# Editing a minibinder against a tick salivary lipocalin

The target is a putative salivary lipocalin from the soft tick Ornithodoros turicata.

Target sequence: MIQLATFLTACLLLGAVHGNAGTKKKTGCNEGNTVSQVLAALQKETYYLTRTTNTTREPCYFLSAQGLNEECVSGTPVTYGYKEGKKWFNVTEGVTEEKDEKSKKEHRFPSGLRGPLSGKKVSVQGDNCFVLRLQDEIELWVTKAFVDTSTCCKSTFDKITKNQTSQTTYEPDFC

Starting binder sequence: MKKRDERTFASLEQAQDEDGIDATITVRREDEDGELIIIARFPFEVVTEEEAYARYDEVKKEYLS

Modelled complex:
């Protein structure tokens, strides 16, 4: 059974070295979150891209790291995918954290990835959402239960993108 | 052990429809200039995602250890 496998023991604990263990009780969102914290969230639940300033993005984009075997040498395996017509396309790739002692890279994903995480910085993270950005590309990711809910991440996305064109990329009846 | 040995990457691509899964595992290695070079590709067909992930784990053992 996938749900009983203890997939995540050694490599996940890297996040604990750097996590916001002090828990900031802002109204749902924290700034300064690390890529490890986003990876940990993806291991618990699938996230869906609901808004982006990239107007060419395919619909139904998702990110998940649930149920995947992790090997420290290969990084954290992450699956992303999208729908085109009736067919689903997905890619699983290892995401390494470049934890030089400089710590600056702890907030930005590596730039050599194939997927939507490539080069993106974690802008904010809430309990069921996060916002990623790379230059003008801003992305609002939420768990399925919160796709139609006003979250702190949505408020942040709206504030950041006030003067930019953006699109909705999640349709409950289609995705 | 040099940290540069960790710069080999493997990805699993899947395209799924009602008939099954067309999958490809691609192994890439970072060269001295930071460019990712494909060093192996393994196209295959499977019925379940579990089988695809098992193949992915085998390739990772061979190339990423």
């Amino acid at each position: 059974m996938i749900q009983l496998a203890t997939f995540l023991t050694a490599c996940l604990l890297l996040g604990a070295v750097h996590g916001n263990a002090g828990t900031k009780k802002k109204t749902g969102c924290n700034e300064g979150n690390t890529v490890s914290q986003v990876l940990a969230a993806l291991q618990k639940e699938t996230y869906y891209l609901t808004r982006t300033t990239n107007t060419t993005r395919e619909p139904c984009y998702f990110l998940s790291a649930q149920g995947l075997n992790e090997e420290c040498v290969s990084g954290t395996p992450v699956t992303y995918g999208y729908k085109e017509g009736k067919k689903w396309f997905n890619v699983t790739e290892g995401v390494t954290e470049e934890k030089d002692e400089k710590s600056k890279k702890e907030h930005r994903f590596p730039s050599g990835l194939r997927g939507p995480l490539s080069g993106k910085k974690v802008s904010v993270q809430g309990d069921n959402c996060f916002v990623l950005r790379l230059q003008d590309e801003i992305e609002l990711w939420v768990t399925k239960a919160f796709v139609d809910t006003s979250t702190c991440c949505k408020s942040t996305f709206d504030k950041i993108t006030k003067n930019q064109t953006s699109q909705t990329t999640y349709e409950p009846d289609f995705c | 052990m040099k940290k540069r040995d960790e710069r080999t990457f493997a990805s699993l691509e899947q395209a799924q429809d009602e008939d099954g899964i067309d999958a490809t595992i691609t192994v890439r290695r970072e060269d001295e200039d930071g460019e990712l070079i494909i060093i192996a590709r393994f196209p295959f067909e499977v019925v379940t995602e579990e089988e695809a992930y098992a193949r992915y784990d085998e390739v990772k053992k061979e190339y990423l250890s």

The site centres on a target strand running from Lys87 to Glu93. The first strand of the 65-residue binder pairs with it through backbone hydrogen bonds, while a helix rests against target Leu68, Ser74 and Thr92. All structures and binding changes described here are computed by a model that assesses predicted interfaces, and none is measured.

Every edit is made in the binder, and each design is compared with its parent, the best design so far.

## Glutamine in place of Arg28

With glutamine in place of Arg28, the binder is predicted to bind more loosely. Arg28, on the second strand, lies against target Arg114 despite their shared positive charge. Glutamine removes that repulsion but yields no reliable bound arrangement, so neutralizing the position appears insufficient. The parent is kept.

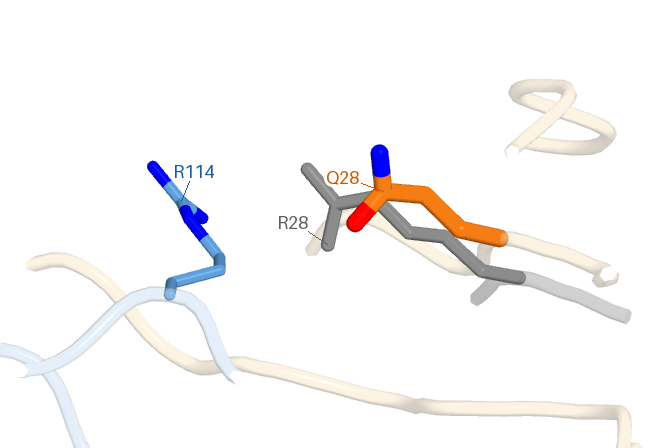
Glutamine (orange) in place of Arg28 (gray), with target Arg114 (blue). Each close-up shows one of several predicted models, with close polar atoms joined by dashes; only those that persist from model to model count as bonds in the text.

## Isoleucine in place of Gln14, tryptophan in place of Arg28

Under these two edits, predicted affinity falls sharply. Gln14 pairs with the backbone of target Asn90 and adds a hydrogen bond that an isoleucine side chain cannot supply. That loss or the bulk of tryptophan could be responsible, but the modelled complex is too uncertain to say.

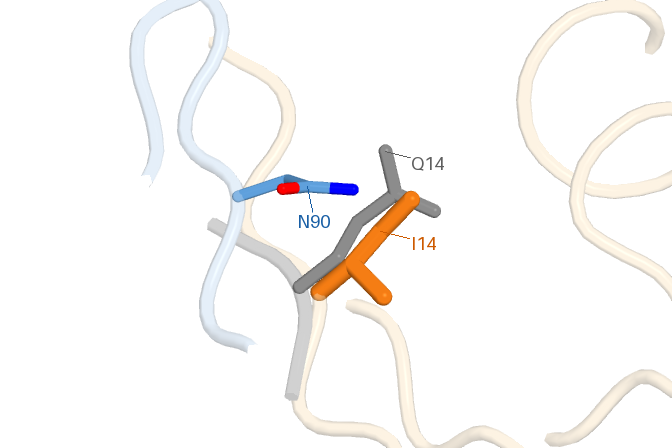
Isoleucine in place of Gln14, with target Asn90.

## Leucine in place of Glu13, glycine in place of Arg28, phenylalanine in place of Tyr56

For this combination, the computed verdict on binding is strongly unfavorable. It removes the salt bridge from Glu13 to target Arg114, the side chain at position 28, and the hydroxyl of Tyr56, which rests on target Thr92. No dependable pose emerges, and the effects cannot be separated.

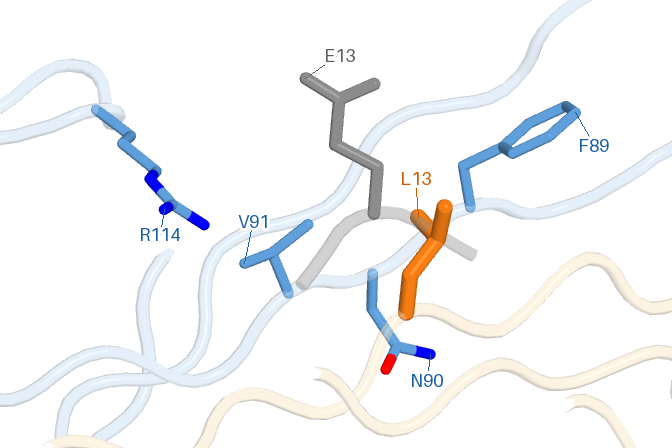
Leucine in place of Glu13, with target Phe89, Asn90, Val91 and Arg114.

## Tryptophan in place of Glu13

The form with tryptophan in place of Glu13 is predicted to grip the target less tightly. Glutamate lies against target Val91 and pairs with target Arg114. The variant cannot be placed with confidence, perhaps because a large, neutral ring fits poorly between them.

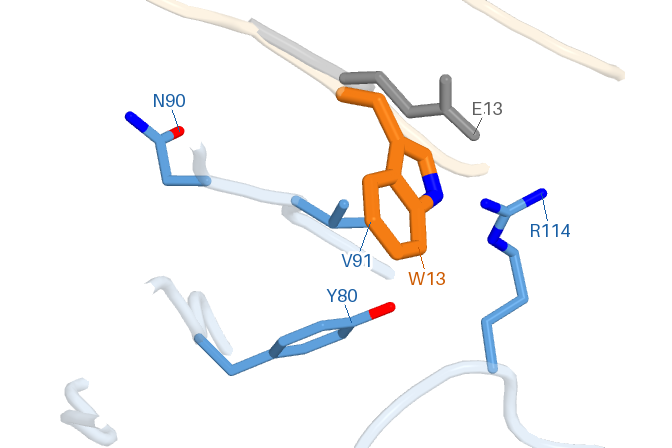
Tryptophan in place of Glu13, laid onto the parent's pose beside target Tyr80, Asn90, Val91 and Arg114.

## Glutamate in place of Arg28

Glutamate in place of Arg28 pushes predicted binding upward, and this design becomes the parent. The like-charge contact with target Arg114 disappears, and binder Ser11 gains a hydrogen bond to that arginine. Glu28 itself makes no lasting contact. Since glutamine does not help here, the benefit plausibly comes from negative charge in the neighbourhood.

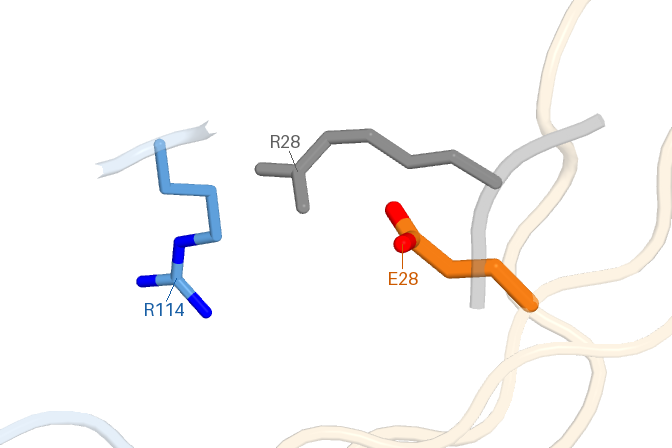
Glutamate in place of Arg28, with target Arg114.

## Histidine in place of Leu12

The mutant with histidine in place of Leu12 is expected to bind far less avidly than the parent. Leu12 pairs with target Thr92 through its backbone, which histidine could also do, yet no convincing complex forms in the model. The contacts do not explain the loss.

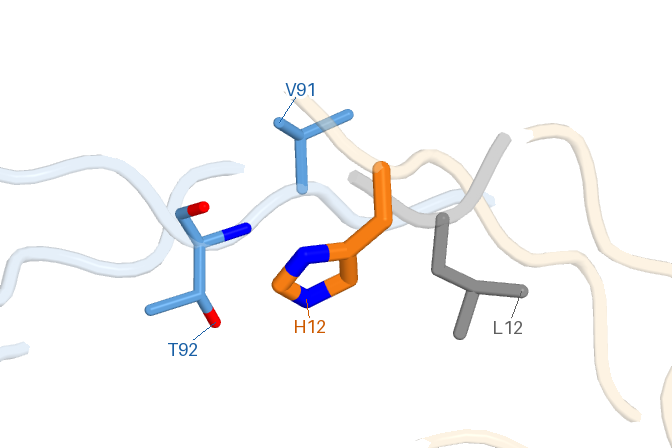
Histidine in place of Leu12, with target Val91 and Thr92.

## Threonine in place of Glu13, lysine in place of Gln16

After these edits, the binder is predicted to bind much as before, and the parent stays. Thr13 gives up the salt bridge to target Arg114 and only grazes target Asn90 and Val91, while Lys16 preserves the backbone bond to target Trp88. The salt bridge seems dispensable, unless lysine compensates for it.

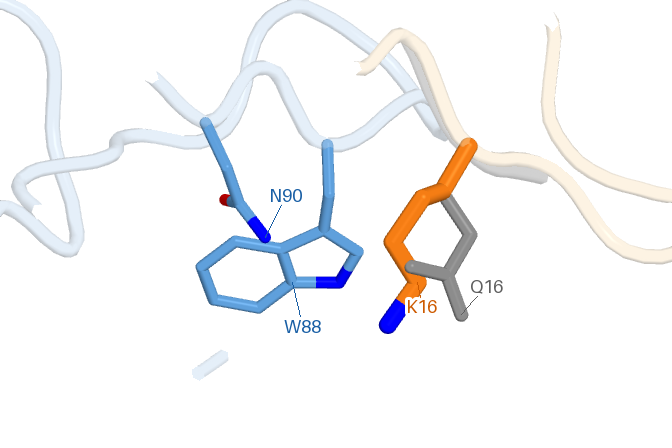
Lysine in place of Gln16, with target Trp88 and Asn90.

## Glutamine in place of both Leu12 and Glu50

With both glutamines, modelled affinity drops steeply. In the parent, Leu12 pairs with target Thr92, whereas Glu50, on the helix, has no stable partner. The variant has no trustworthy pose. The histidine result casts suspicion on position 12, although neither edit is isolated here.

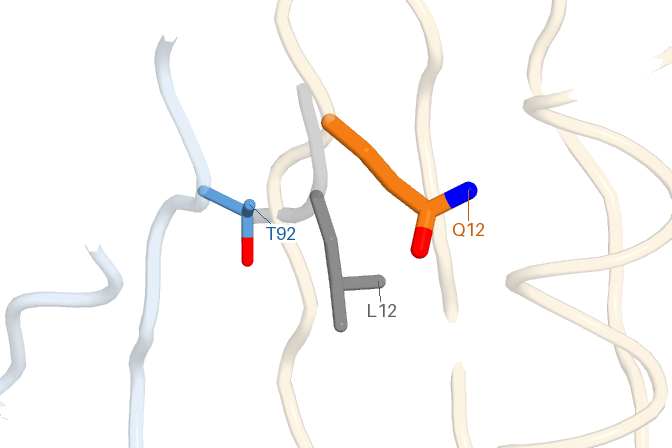
Glutamine in place of Leu12, with target Thr92.

## Lysine in place of Glu6

For lysine in place of Glu6, the predicted effect on binding is favorable, and the edit is carried forward. This loop position loses its contact with target Val73, and the binder shifts. Binder Thr8 gains a backbone hydrogen bond to target Ser74, binder Phe9 settles against the same serine, and binder Tyr53 hydrogen-bonds to target Thr92. Lysine has no steady partner, so its benefit is probably indirect.

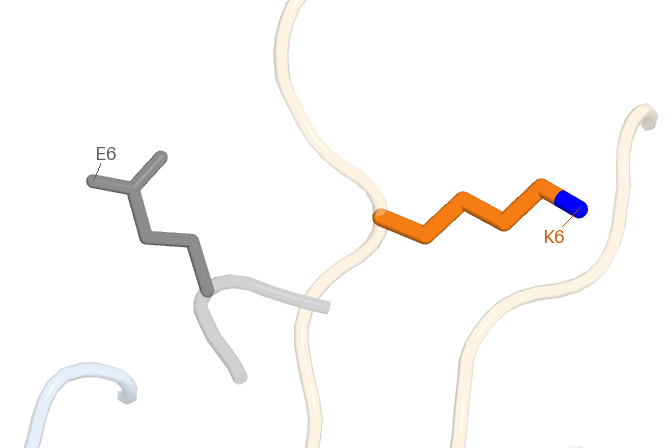
Lysine in place of Glu6, with the earlier binder laid onto the new pose.

## Asparagine in place of Tyr56

With asparagine in place of Tyr56, the binder is predicted to hold the target far less tightly. The tyrosine extends from the helix onto target Thr92, and without it the binder's placement becomes uncertain. A small, polar amide probably cannot reproduce the packing of the ring.

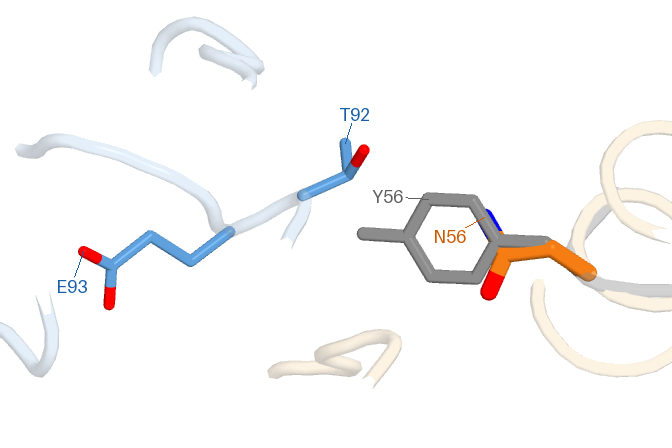
Asparagine in place of Tyr56, laid onto the parent's pose beside target Thr92 and Glu93.

## Leucine in place of Tyr53

Leucine in place of Tyr53 leaves computed binding about level, so the parent is retained. Leucine still touches target Leu68 but loses the hydrogen bonds to target Thr79 and Thr92, and binder Thr8 loses its bond to target Ser74. Hydrophobic contact may be most of what this helix position needs to provide.

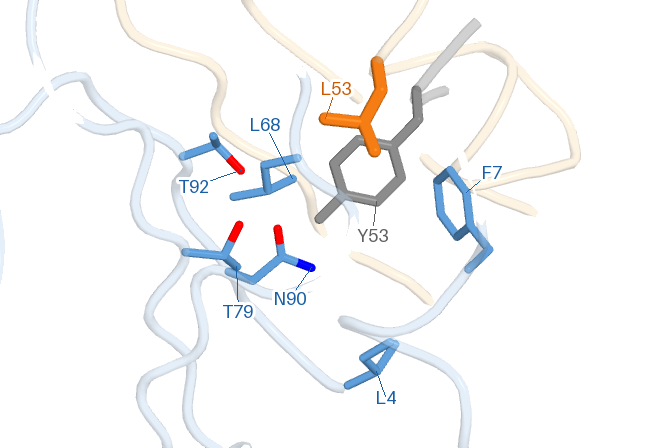
Leucine in place of Tyr53, with target residues including Leu68, Thr79 and Thr92.

## Lysine in place of Leu12

The design with lysine in place of Leu12 is expected to bind much more weakly than the parent. Leucine supports backbone pairing with target Thr92, whereas lysine, like histidine, gives no well-defined complex. The leucine side chain may help hold the binder's own strand in position.

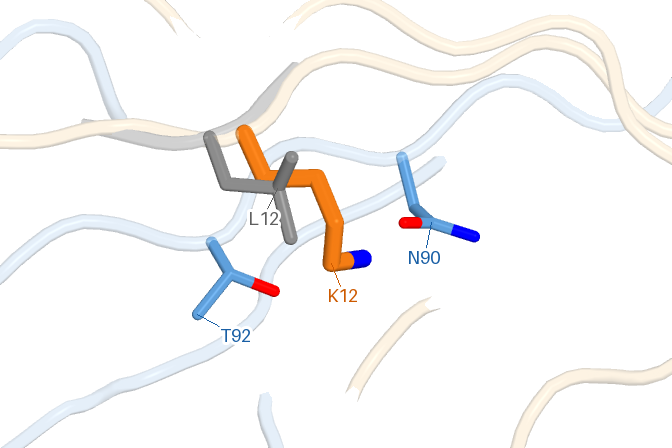
Lysine in place of Leu12, with target Asn90 and Thr92.

## Isoleucine in place of Leu12, threonine in place of Glu13

After this pair of edits, the binder is predicted to bind far more loosely. The parent's residues engage target Val91, Thr92 and Arg114, while the variant cannot be reliably positioned. Because Thr13 is tolerated alongside Lys16, position 12 may need leucine's shape as well as its hydrophobicity, though the combination itself could be at fault.

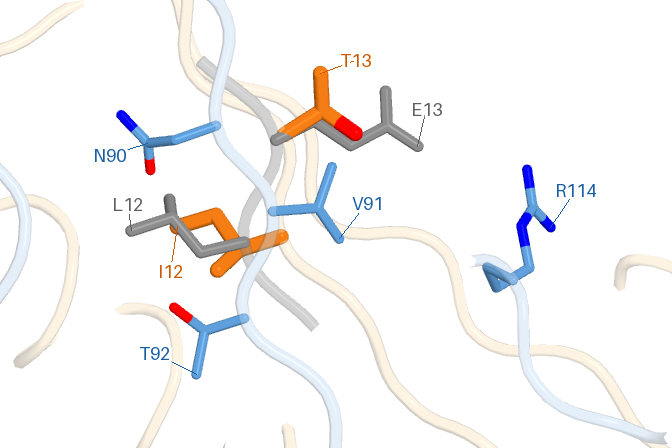
Isoleucine in place of Leu12 and threonine in place of Glu13, with target Asn90, Val91, Thr92 and Arg114.

## Tyrosine in place of Glu49

With tyrosine in place of Glu49, computed affinity moves far downward. This helix glutamate only brushes target Gln3 and Leu4, and the variant has no credible pose. Such faint contacts do not account for so large a change.

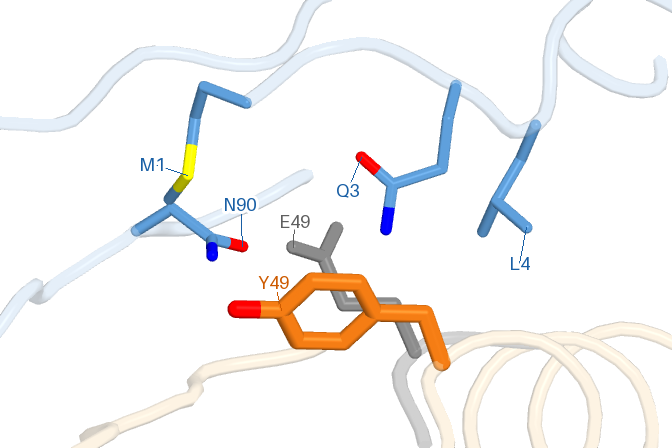
Tyrosine in place of Glu49, laid onto the parent's pose beside target Met1, Gln3, Leu4 and Asn90.

## Arginine in place of Phe9, leucine in place of Ala15, methionine in place of Gln16

The modelled verdict on these first-strand edits is favorable, and all three pass into the parent. Arg9 exchanges contact with target Ser74 and Thr96 for a hydrogen bond to the backbone of target Gly112. Leu15 reaches target Lys87 as well as Phe89, and Met16 keeps the backbone bond to target Trp88 while leaning on target Asn90.

Elsewhere, binder Glu13 moves from target Val91 to Phe89, and binder Thr8 and Gln14 lose hydrogen bonds to target Ser74 and Asn90, respectively. Added nonpolar packing may outweigh these losses, but no single edit can be credited.

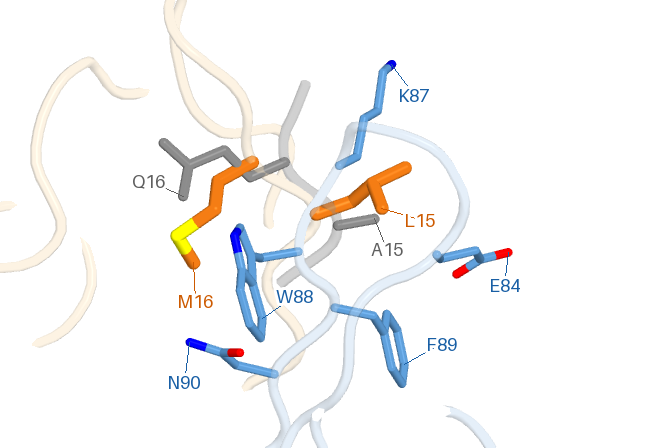
Leucine in place of Ala15 and methionine in place of Gln16, with target Glu84, Lys87, Trp88, Phe89 and Asn90.

## Glutamine in place of Ser65

The form with glutamine in place of Ser65 is predicted to grip about as tightly as the parent and is not adopted. The terminal serine makes no lasting contact, and glutamine merely skims target Val73, consistent with a peripheral position.

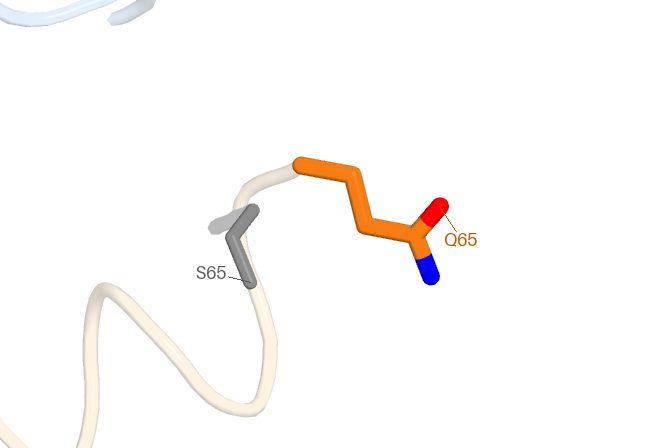
Glutamine in place of Ser65, with no target residue near enough to draw.

## Phenylalanine in place of Leu36, threonine in place of Asp57

Together, these edits push predicted binding upward, and both are kept. Position 36, on the third strand, has no stable target contact before or after, and Thr57 loses a glancing contact with target Asn69. The contacts leave the gain unexplained. Better internal packing is one possibility, and another is removal of a negative charge that lies near target Glu71 in the starting design.

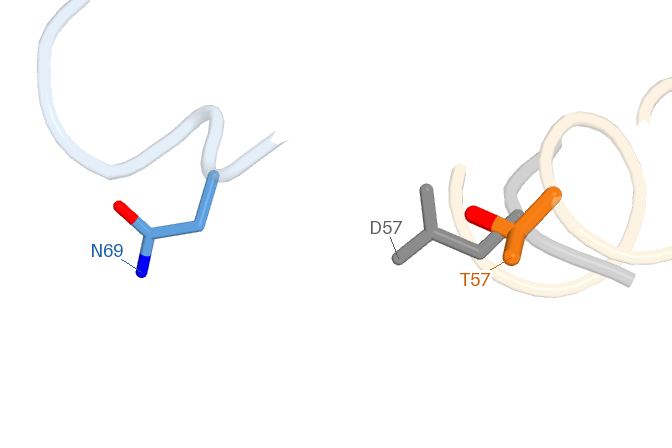
Threonine in place of Asp57, with target Asn69.

## The accumulated edits

This last design is the best overall, with predicted binding far better than at the start. It carries Lys6, Arg9, Leu15, Met16, Glu28, Phe36 and Thr57, and its interface is modelled with confidence.

Final binder sequence: MKKRDKRTRASLEQLMDEDGIDATITVEREDEDGEFIIIARFPFEVVTEEEAYARYTEVKKEYLS

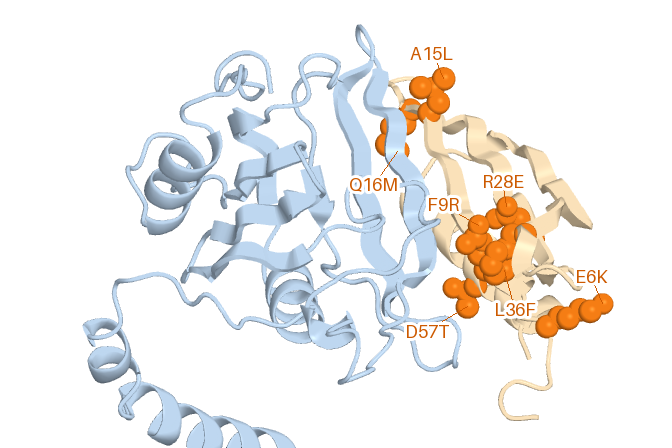
The final complex, with the target pale blue, the binder pale orange and side chains that differ from the start as orange spheres.

The predictions favor a binder strand whose positions 12, 14 and 16 pair with the backbone of target Thr92, Asn90 and Trp88. Position 12 prefers leucine, whereas position 16 accepts several long side chains. In the best design, Leu15 covers target Lys87 and Phe89, Arg9 reaches target Gly112, and the acidic Glu13 and Asp17 meet target Arg114 and Lys87. On the helix, the predictions favor Tyr56 against target Thr92 and either tyrosine or leucine at position 53 against target Leu68. Binder Glu28 and Lys6 appear to help without steady contact.

The same predictions argue against replacing Leu12, putting tryptophan at position 13 or tyrosine at position 49, and exchanging Tyr56 for a small, polar side chain.